Substitutions in a minibinder against a bacterial polymerase nucleotidyl transferase domain-containing protein

Target sequence: MKSILKKTLKEVVAKITKHLNPEKIILFGSYAYGKPGEDSDLDLFIVMESDERASKRRIKVSRLFWDRQMPMDFVVKTPSEVSERLAMGDPFVKKIIEKGKILYERKIN

Starting binder: NRRLMKLLKLLAENFVEILNLDDFDKKKTAEFAKIVKGVKNGDDVDKLYEALKKIYEKTKKANLEEQEDLELVFKSFKKFYKEFKEEEEKKKKQ

All structures here were computed, so every effect on binding is a prediction rather than a measurement.

Variant 1. With leucine in place of the binder's Asn1, predicted binding weakened. Neither residue made a lasting contact with the target, so the interface did not explain the loss. The starting design remained the baseline.

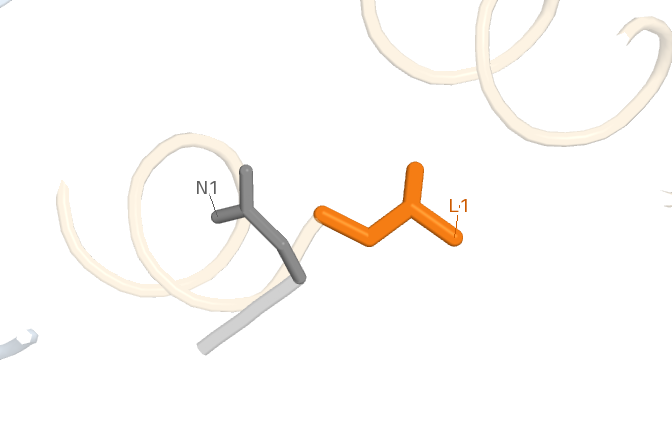
Leucine (orange) in place of Asn1 (gray), with no target residue, blue in other close-ups, near enough to draw. Each close-up shows one of several predicted models, with close polar atoms joined by dashes; only those that persist from model to model count as bonds in the text.

Variant 2. The binder with leucine in place of Asp69 was a weaker predicted hit than the baseline. On helix 4, the aspartate had formed a salt bridge with target Arg63 and packed against both that residue and Trp66. Leucine only rested against the arginine, probably leaving its charge without a partner. Asp69 stayed.

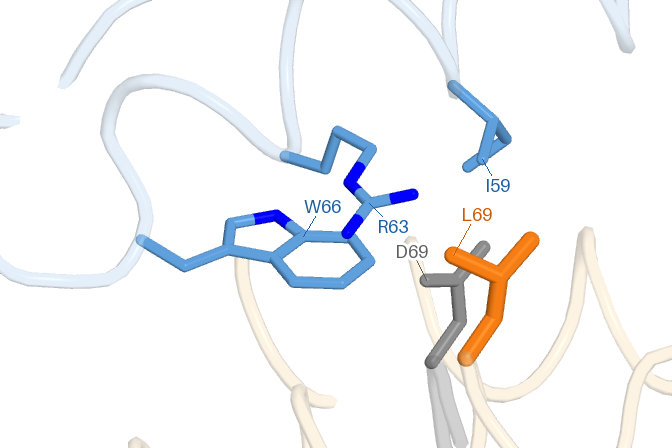
Leucine in place of Asp69, with target Ile59, Arg63 and Trp66.

Variant 3. Introduced into helix 1, isoleucine in place of Leu7 left predicted affinity about the same. Leucine had touched only target Gln69, while isoleucine also reached Met70 and Pro71. The broader contact brought no clear benefit here and was not adopted.

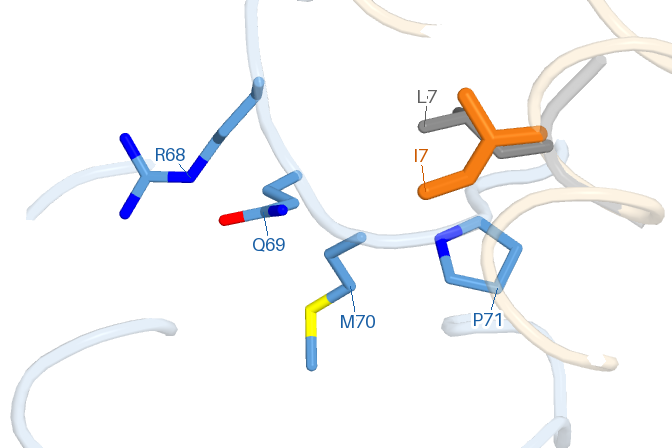
Isoleucine in place of Leu7, with target Gln69, Met70 and Pro71.

Variant 4. With tyrosine in place of Glu17 on helix 1, modelled binding weakened sharply. The ring kept contact with target Ile59 and added Ser55, but the salt bridge to Arg58 disappeared, and binder Leu21 came away from target Lys56. Aromatic packing was apparently a poor exchange for the charge pair, and Glu17 stayed.

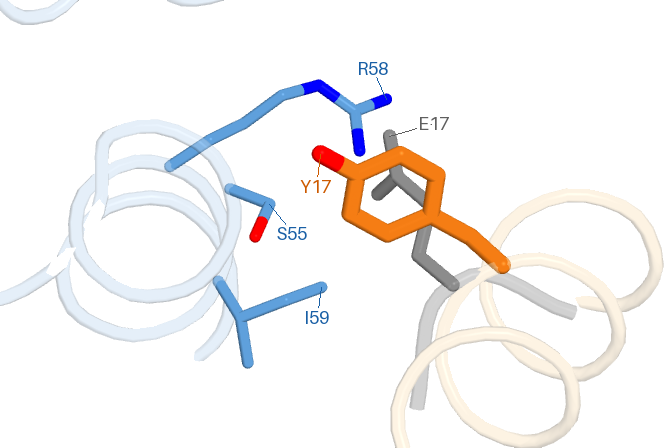
Tyrosine in place of Glu17, with target Ser55, Arg58 and Ile59.

Variant 5. The binder with valine in place of Asp69 was a far weaker predicted hit than the baseline. It could not be placed reliably on the target, so its contacts could not be read. Like leucine, valine offers target Arg63 no polar partner, and its β-branching may also have strained the helix. It was dropped.

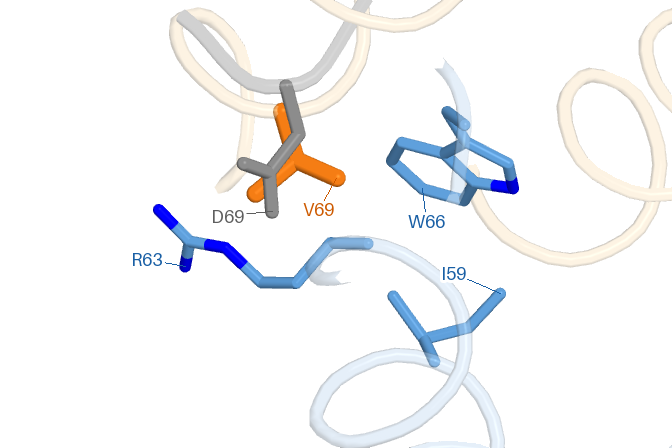
Valine in place of Asp69, with target Ile59, Arg63 and Trp66.

Variant 6. Introduced into helix 1, glutamine in place of Arg3 compromised predicted affinity. It still lay against target Pro71 but lost arginine's hydrogen bond to the backbone of target Gln69, and binder Glu83 lost its own bond to Gln69. The shorter, neutral side chain seemed unable to sustain this network, so Arg3 stayed.

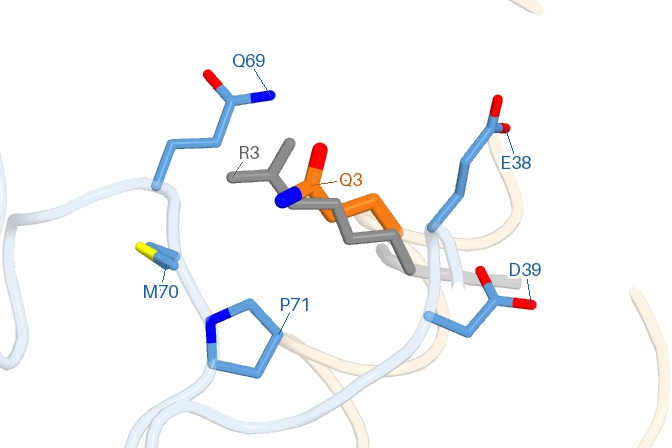
Glutamine in place of Arg3, with target Gln69 and Pro71.

Variant 7. With aspartate in place of Asn14 on helix 1, predicted binding improved. Aspartate preserved the packing against target Ile59 and Trp66, and added a salt bridge to Arg58 and hydrogen bonds to Ser62 and Trp66. Elsewhere, binder Glu17 gained contact with target Ser55, while binder Lys6 lost a hydrogen bond to the backbone of target Asp39. A negative charge on a side chain of nearly the same shape probably suited the nearby arginine and hydrogen-bond donors. This became the baseline.

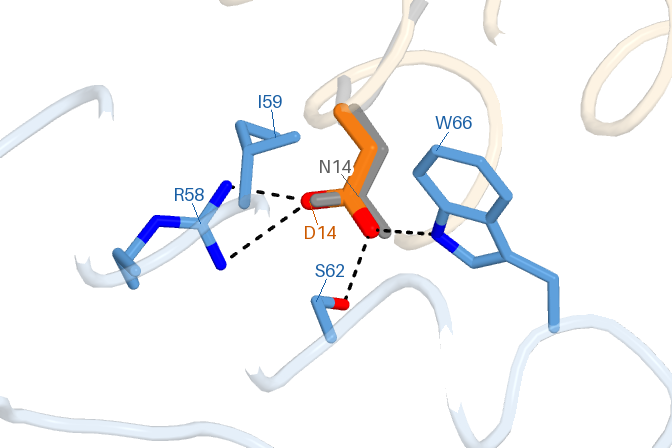
Aspartate in place of Asn14, with target Arg58, Ile59, Ser62 and Trp66.

Variant 8. The binder with glutamate in place of Arg2 was a far weaker predicted hit than the baseline. The arginine, on helix 1, had lain against target Asp39; glutamate found no stable partner, and the binder docked differently. Repulsion from the target's acidic loop at Glu38 and Asp39 was a plausible cause. Arg2 stayed.

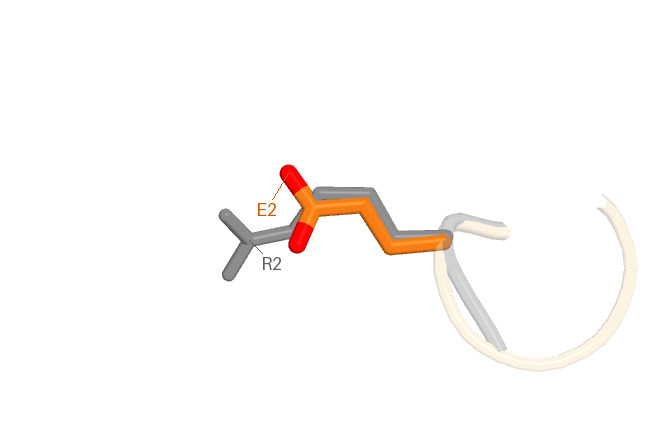
Glutamate in place of Arg2, with the old binder laid onto the new pose and no target residue near enough to draw.

Variant 9. Introduced into the baseline that now carried Asp14, isoleucine in place of Leu7 improved predicted affinity. It again extended contact from target Gln69 to Met70 and Pro71, while binder Leu4 drew away from Gln69. Fuller packing against this loop may have helped, although the contacts did not explain why the same substitution had been neutral earlier. Ile7 was carried forward.

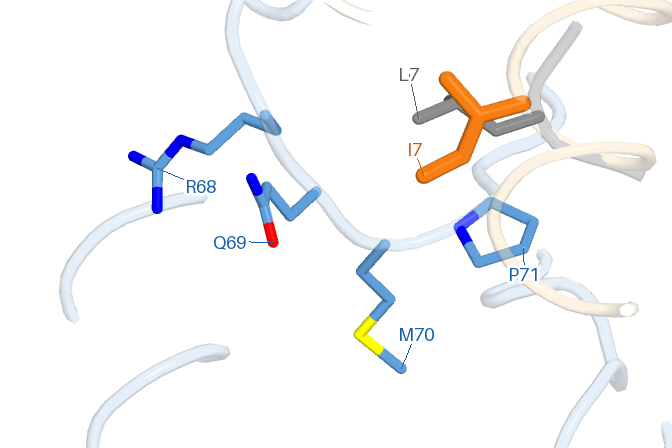
Isoleucine in place of Leu7 in the Asp14 binder, with target Gln69, Met70 and Pro71.

Variant 10. With serine in place of the binder's Asp69, predicted binding held steady. A hydrogen bond to target Arg63 replaced the salt bridge, and the contact with Trp66 was lost. Set beside leucine and valine, this suggested that a polar partner for the arginine mattered more than a full charge. The baseline kept Asp69.

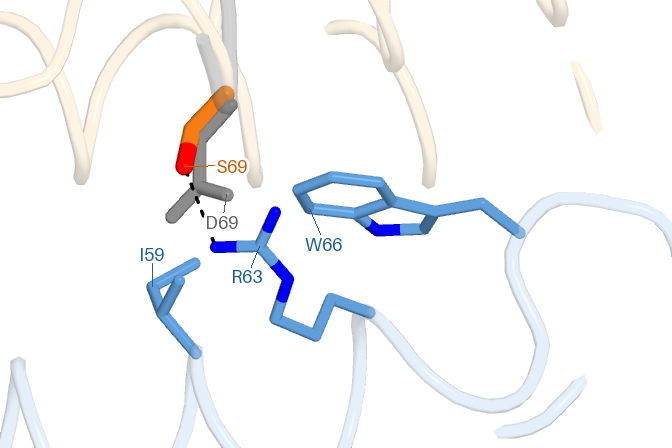
Serine in place of Asp69, with target Arg63 and Trp66.

Variant 11. The binder with glutamate in place of Asp14 was a far weaker predicted hit than the baseline. Glutamate still paired with target Arg58, bonded to Ser62 and touched Trp66, but it lost the hydrogen bond to Trp66 and the packing against Ile59. Binder Leu21 also left target Ser55. With the charge unchanged, the extra methylene was probably too much for a closely fitted site. Asp14 stayed.

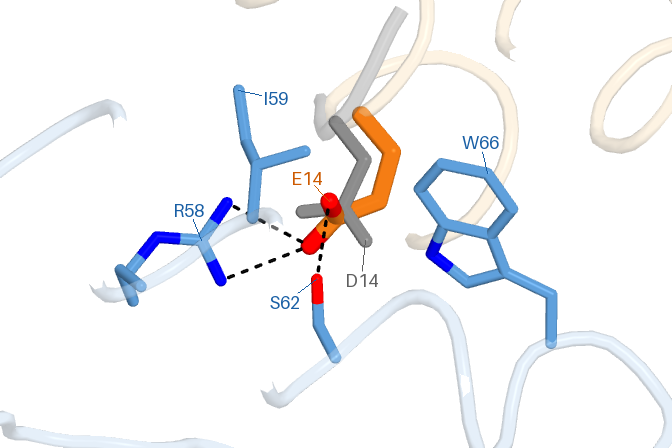
Glutamate in place of Asp14, with target Arg58, Ile59, Ser62 and Trp66.

Variant 12. Introduced into helix 4, asparagine in place of Ser76 improved predicted affinity. It gave up serine's hydrogen bond to the backbone of target Trp66 but packed against both Trp66 and Asp67. Binder Lys79 gained a hydrogen bond to that aspartate's backbone, while binder Leu21 lost contact with target Arg53. The closer engagement of the loop around Asp67 presumably outweighed the losses, and this became the baseline.

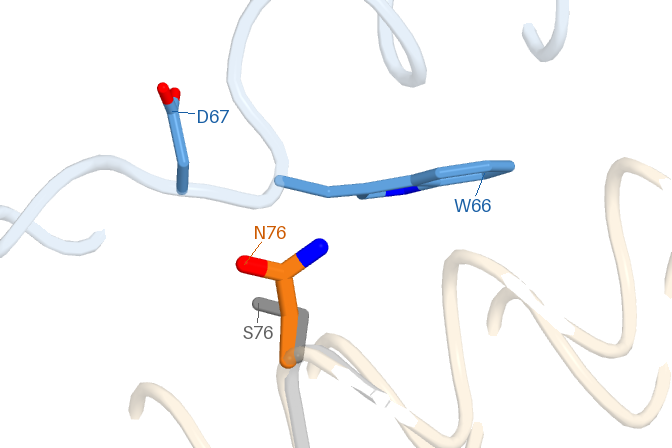
Asparagine in place of Ser76, with target Trp66 and Asp67.

Variant 13. With isoleucine in place of Leu4 on helix 1, modelled binding was essentially unchanged. Leucine had only grazed target Gln69, and isoleucine made no persistent contact. Binder Lys79 lost its bond to the backbone of target Asp67 at no evident cost, which argued against that bond alone explaining the previous gain. Leu4 stayed.

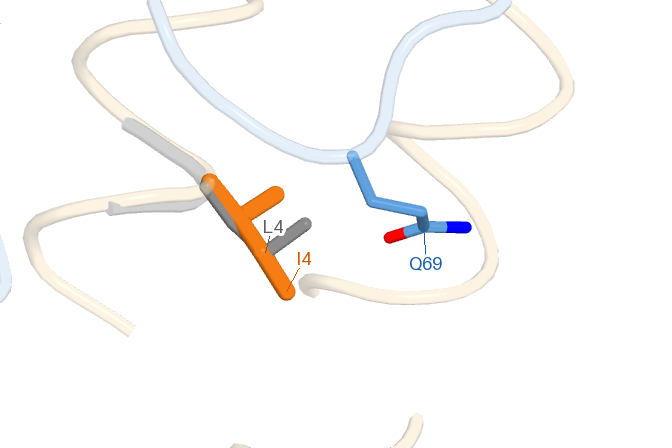
Isoleucine in place of Leu4, with target Gln69.

Variant 14. The binder with asparagine in place of Glu66 was predicted to be comparable to the baseline. From this loop position, a hydrogen bond to target Lys56 replaced the salt bridge, so a neutral polar partner appeared sufficient. The baseline kept Glu66.

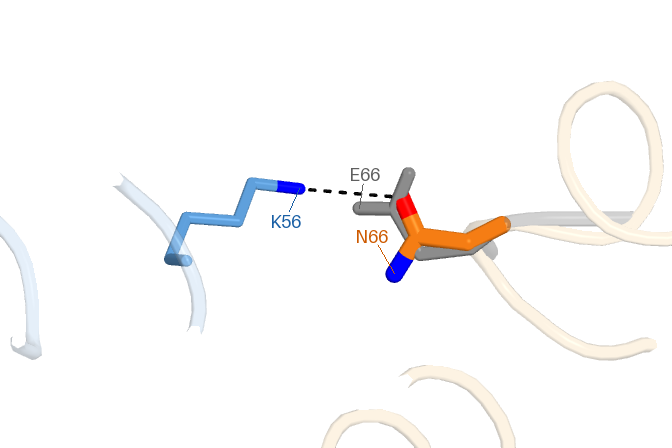
Asparagine in place of Glu66, with target Lys56.

Variant 15. Introduced into the binder, lysine in place of Arg3 conserved predicted affinity. It gave up a second hydrogen bond to target Gln69 but kept the one to its backbone, and packed against Pro71. Given the loss with glutamine, a long, positively charged donor seemed to be what counted. Arg3 was retained.

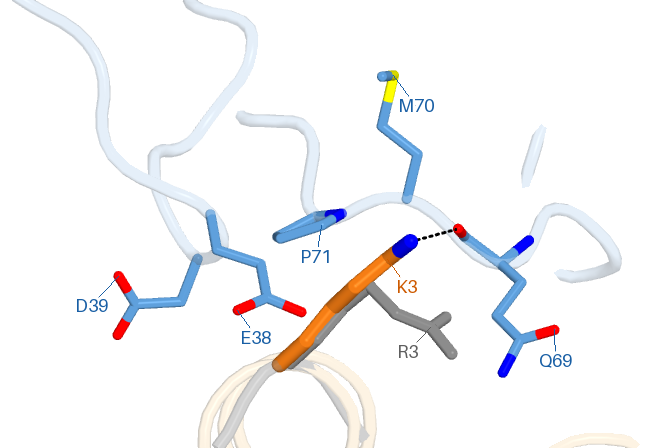
Lysine in place of Arg3, with target Gln69 and Pro71.

Variant 16. With isoleucine in place of Glu83 on helix 4, predicted binding held steady. The hydrogen bond to target Gln69 gave way to a marginal touch, while binder Leu4 settled against that glutamine. Either the bond contributed little or the new packing made up for it. The baseline was unchanged.

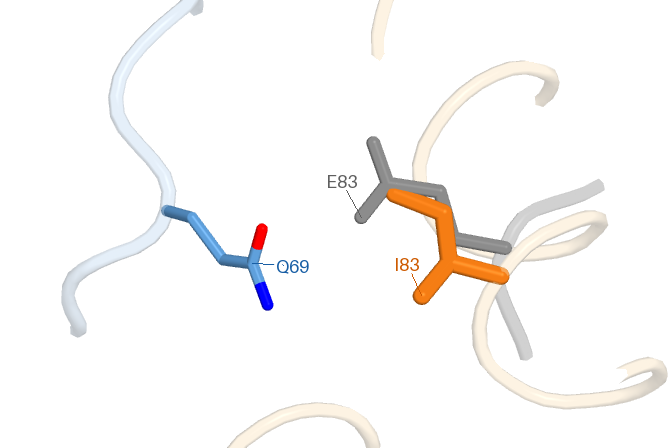
Isoleucine in place of Glu83, with target Gln69.

Variant 17. The binder with glutamine in place of Glu83 was a comparable predicted hit to the baseline. The amide preserved the hydrogen bond to target Gln69, suggesting that this contact needed no charge. Glu83 stayed.

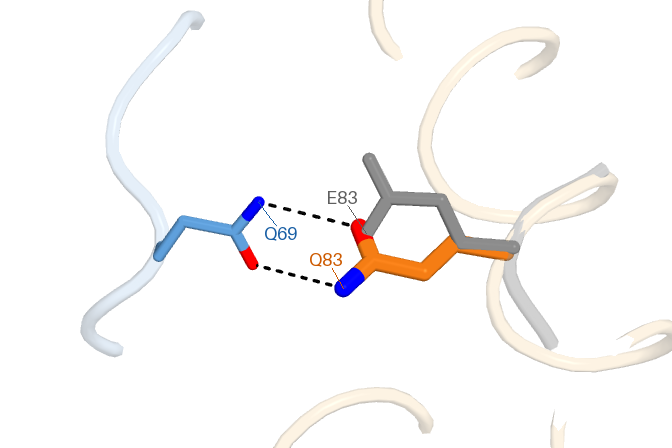
Glutamine in place of Glu83, with target Gln69.

Variant 18. Introduced into the binder, glutamate in place of Leu4 gave much the same predicted affinity. The faint contact with target Gln69 vanished, as did the bond from binder Lys79 to the backbone of target Asp67. Position 4 appeared peripheral enough to accept either a hydrophobic or an acidic residue, and Leu4 stayed.

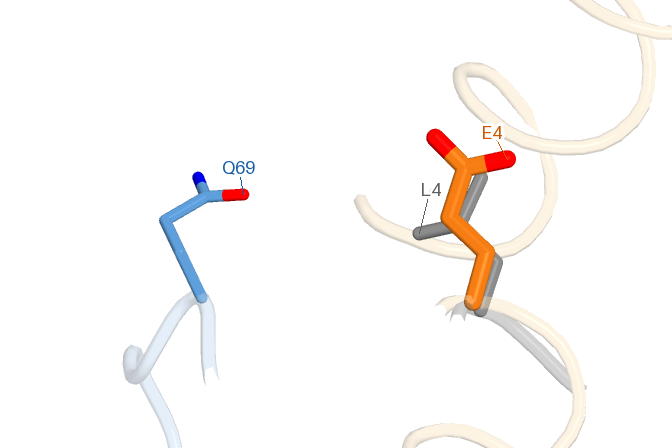
Glutamate in place of Leu4, with target Gln69.

The best design was variant 12, carrying Ile7, Asp14 and Asn76. It was predicted to bind far better than the starting binder, with a confidently modelled interface.

Final binder: NRRLMKILKLLAEDFVEILNLDDFDKKKTAEFAKIVKGVKNGDDVDKLYEALKKIYEKTKKANLEEQEDLELVFKNFKKFYKEFKEEEEKKKKQ

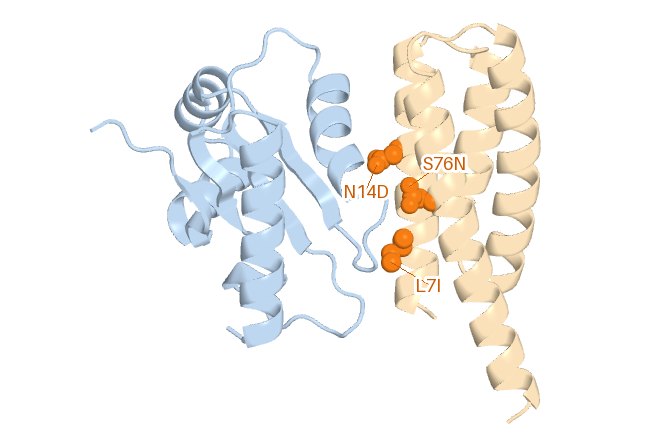
The final complex, with the target pale blue, the binder pale orange and the side chains that differ from the start as orange spheres.

Overall, the predictions favored a binder that surrounded the target's Trp66 and Ile59 with hydrophobic side chains and matched the charges on either side. Binder Leu11, Ile18, Leu72 and Val73 packed against Trp66, while Leu10 and Phe80 covered the target loop that follows it, though none of these was varied. Isoleucine at binder position 7 and asparagine at 76 extended the packing along that loop.

Facing the target's basic helix, the models preferred a short carboxylate at binder position 14, fitted among target Arg58, Ser62 and Trp66, and glutamate at 17, also paired with Arg58. Binder positions 66 and 69 accepted acidic or neutral polar partners for target Lys56 and Arg63. At the other end they favored positive side chains: arginine at binder position 2 beside target Asp39, and arginine or lysine at 3 for the backbone of target Gln69. The untested binder Lys6 paired with target Asp41. Binder positions 4 and 83 were tolerant.

The predictions argued against lengthening the binder's side chain at 14, exchanging the acid at 17 for an aromatic ring, placing an aliphatic residue at 69, reversing the charge at 2 or removing it at 3 and, for reasons the contacts left open, putting leucine at 1.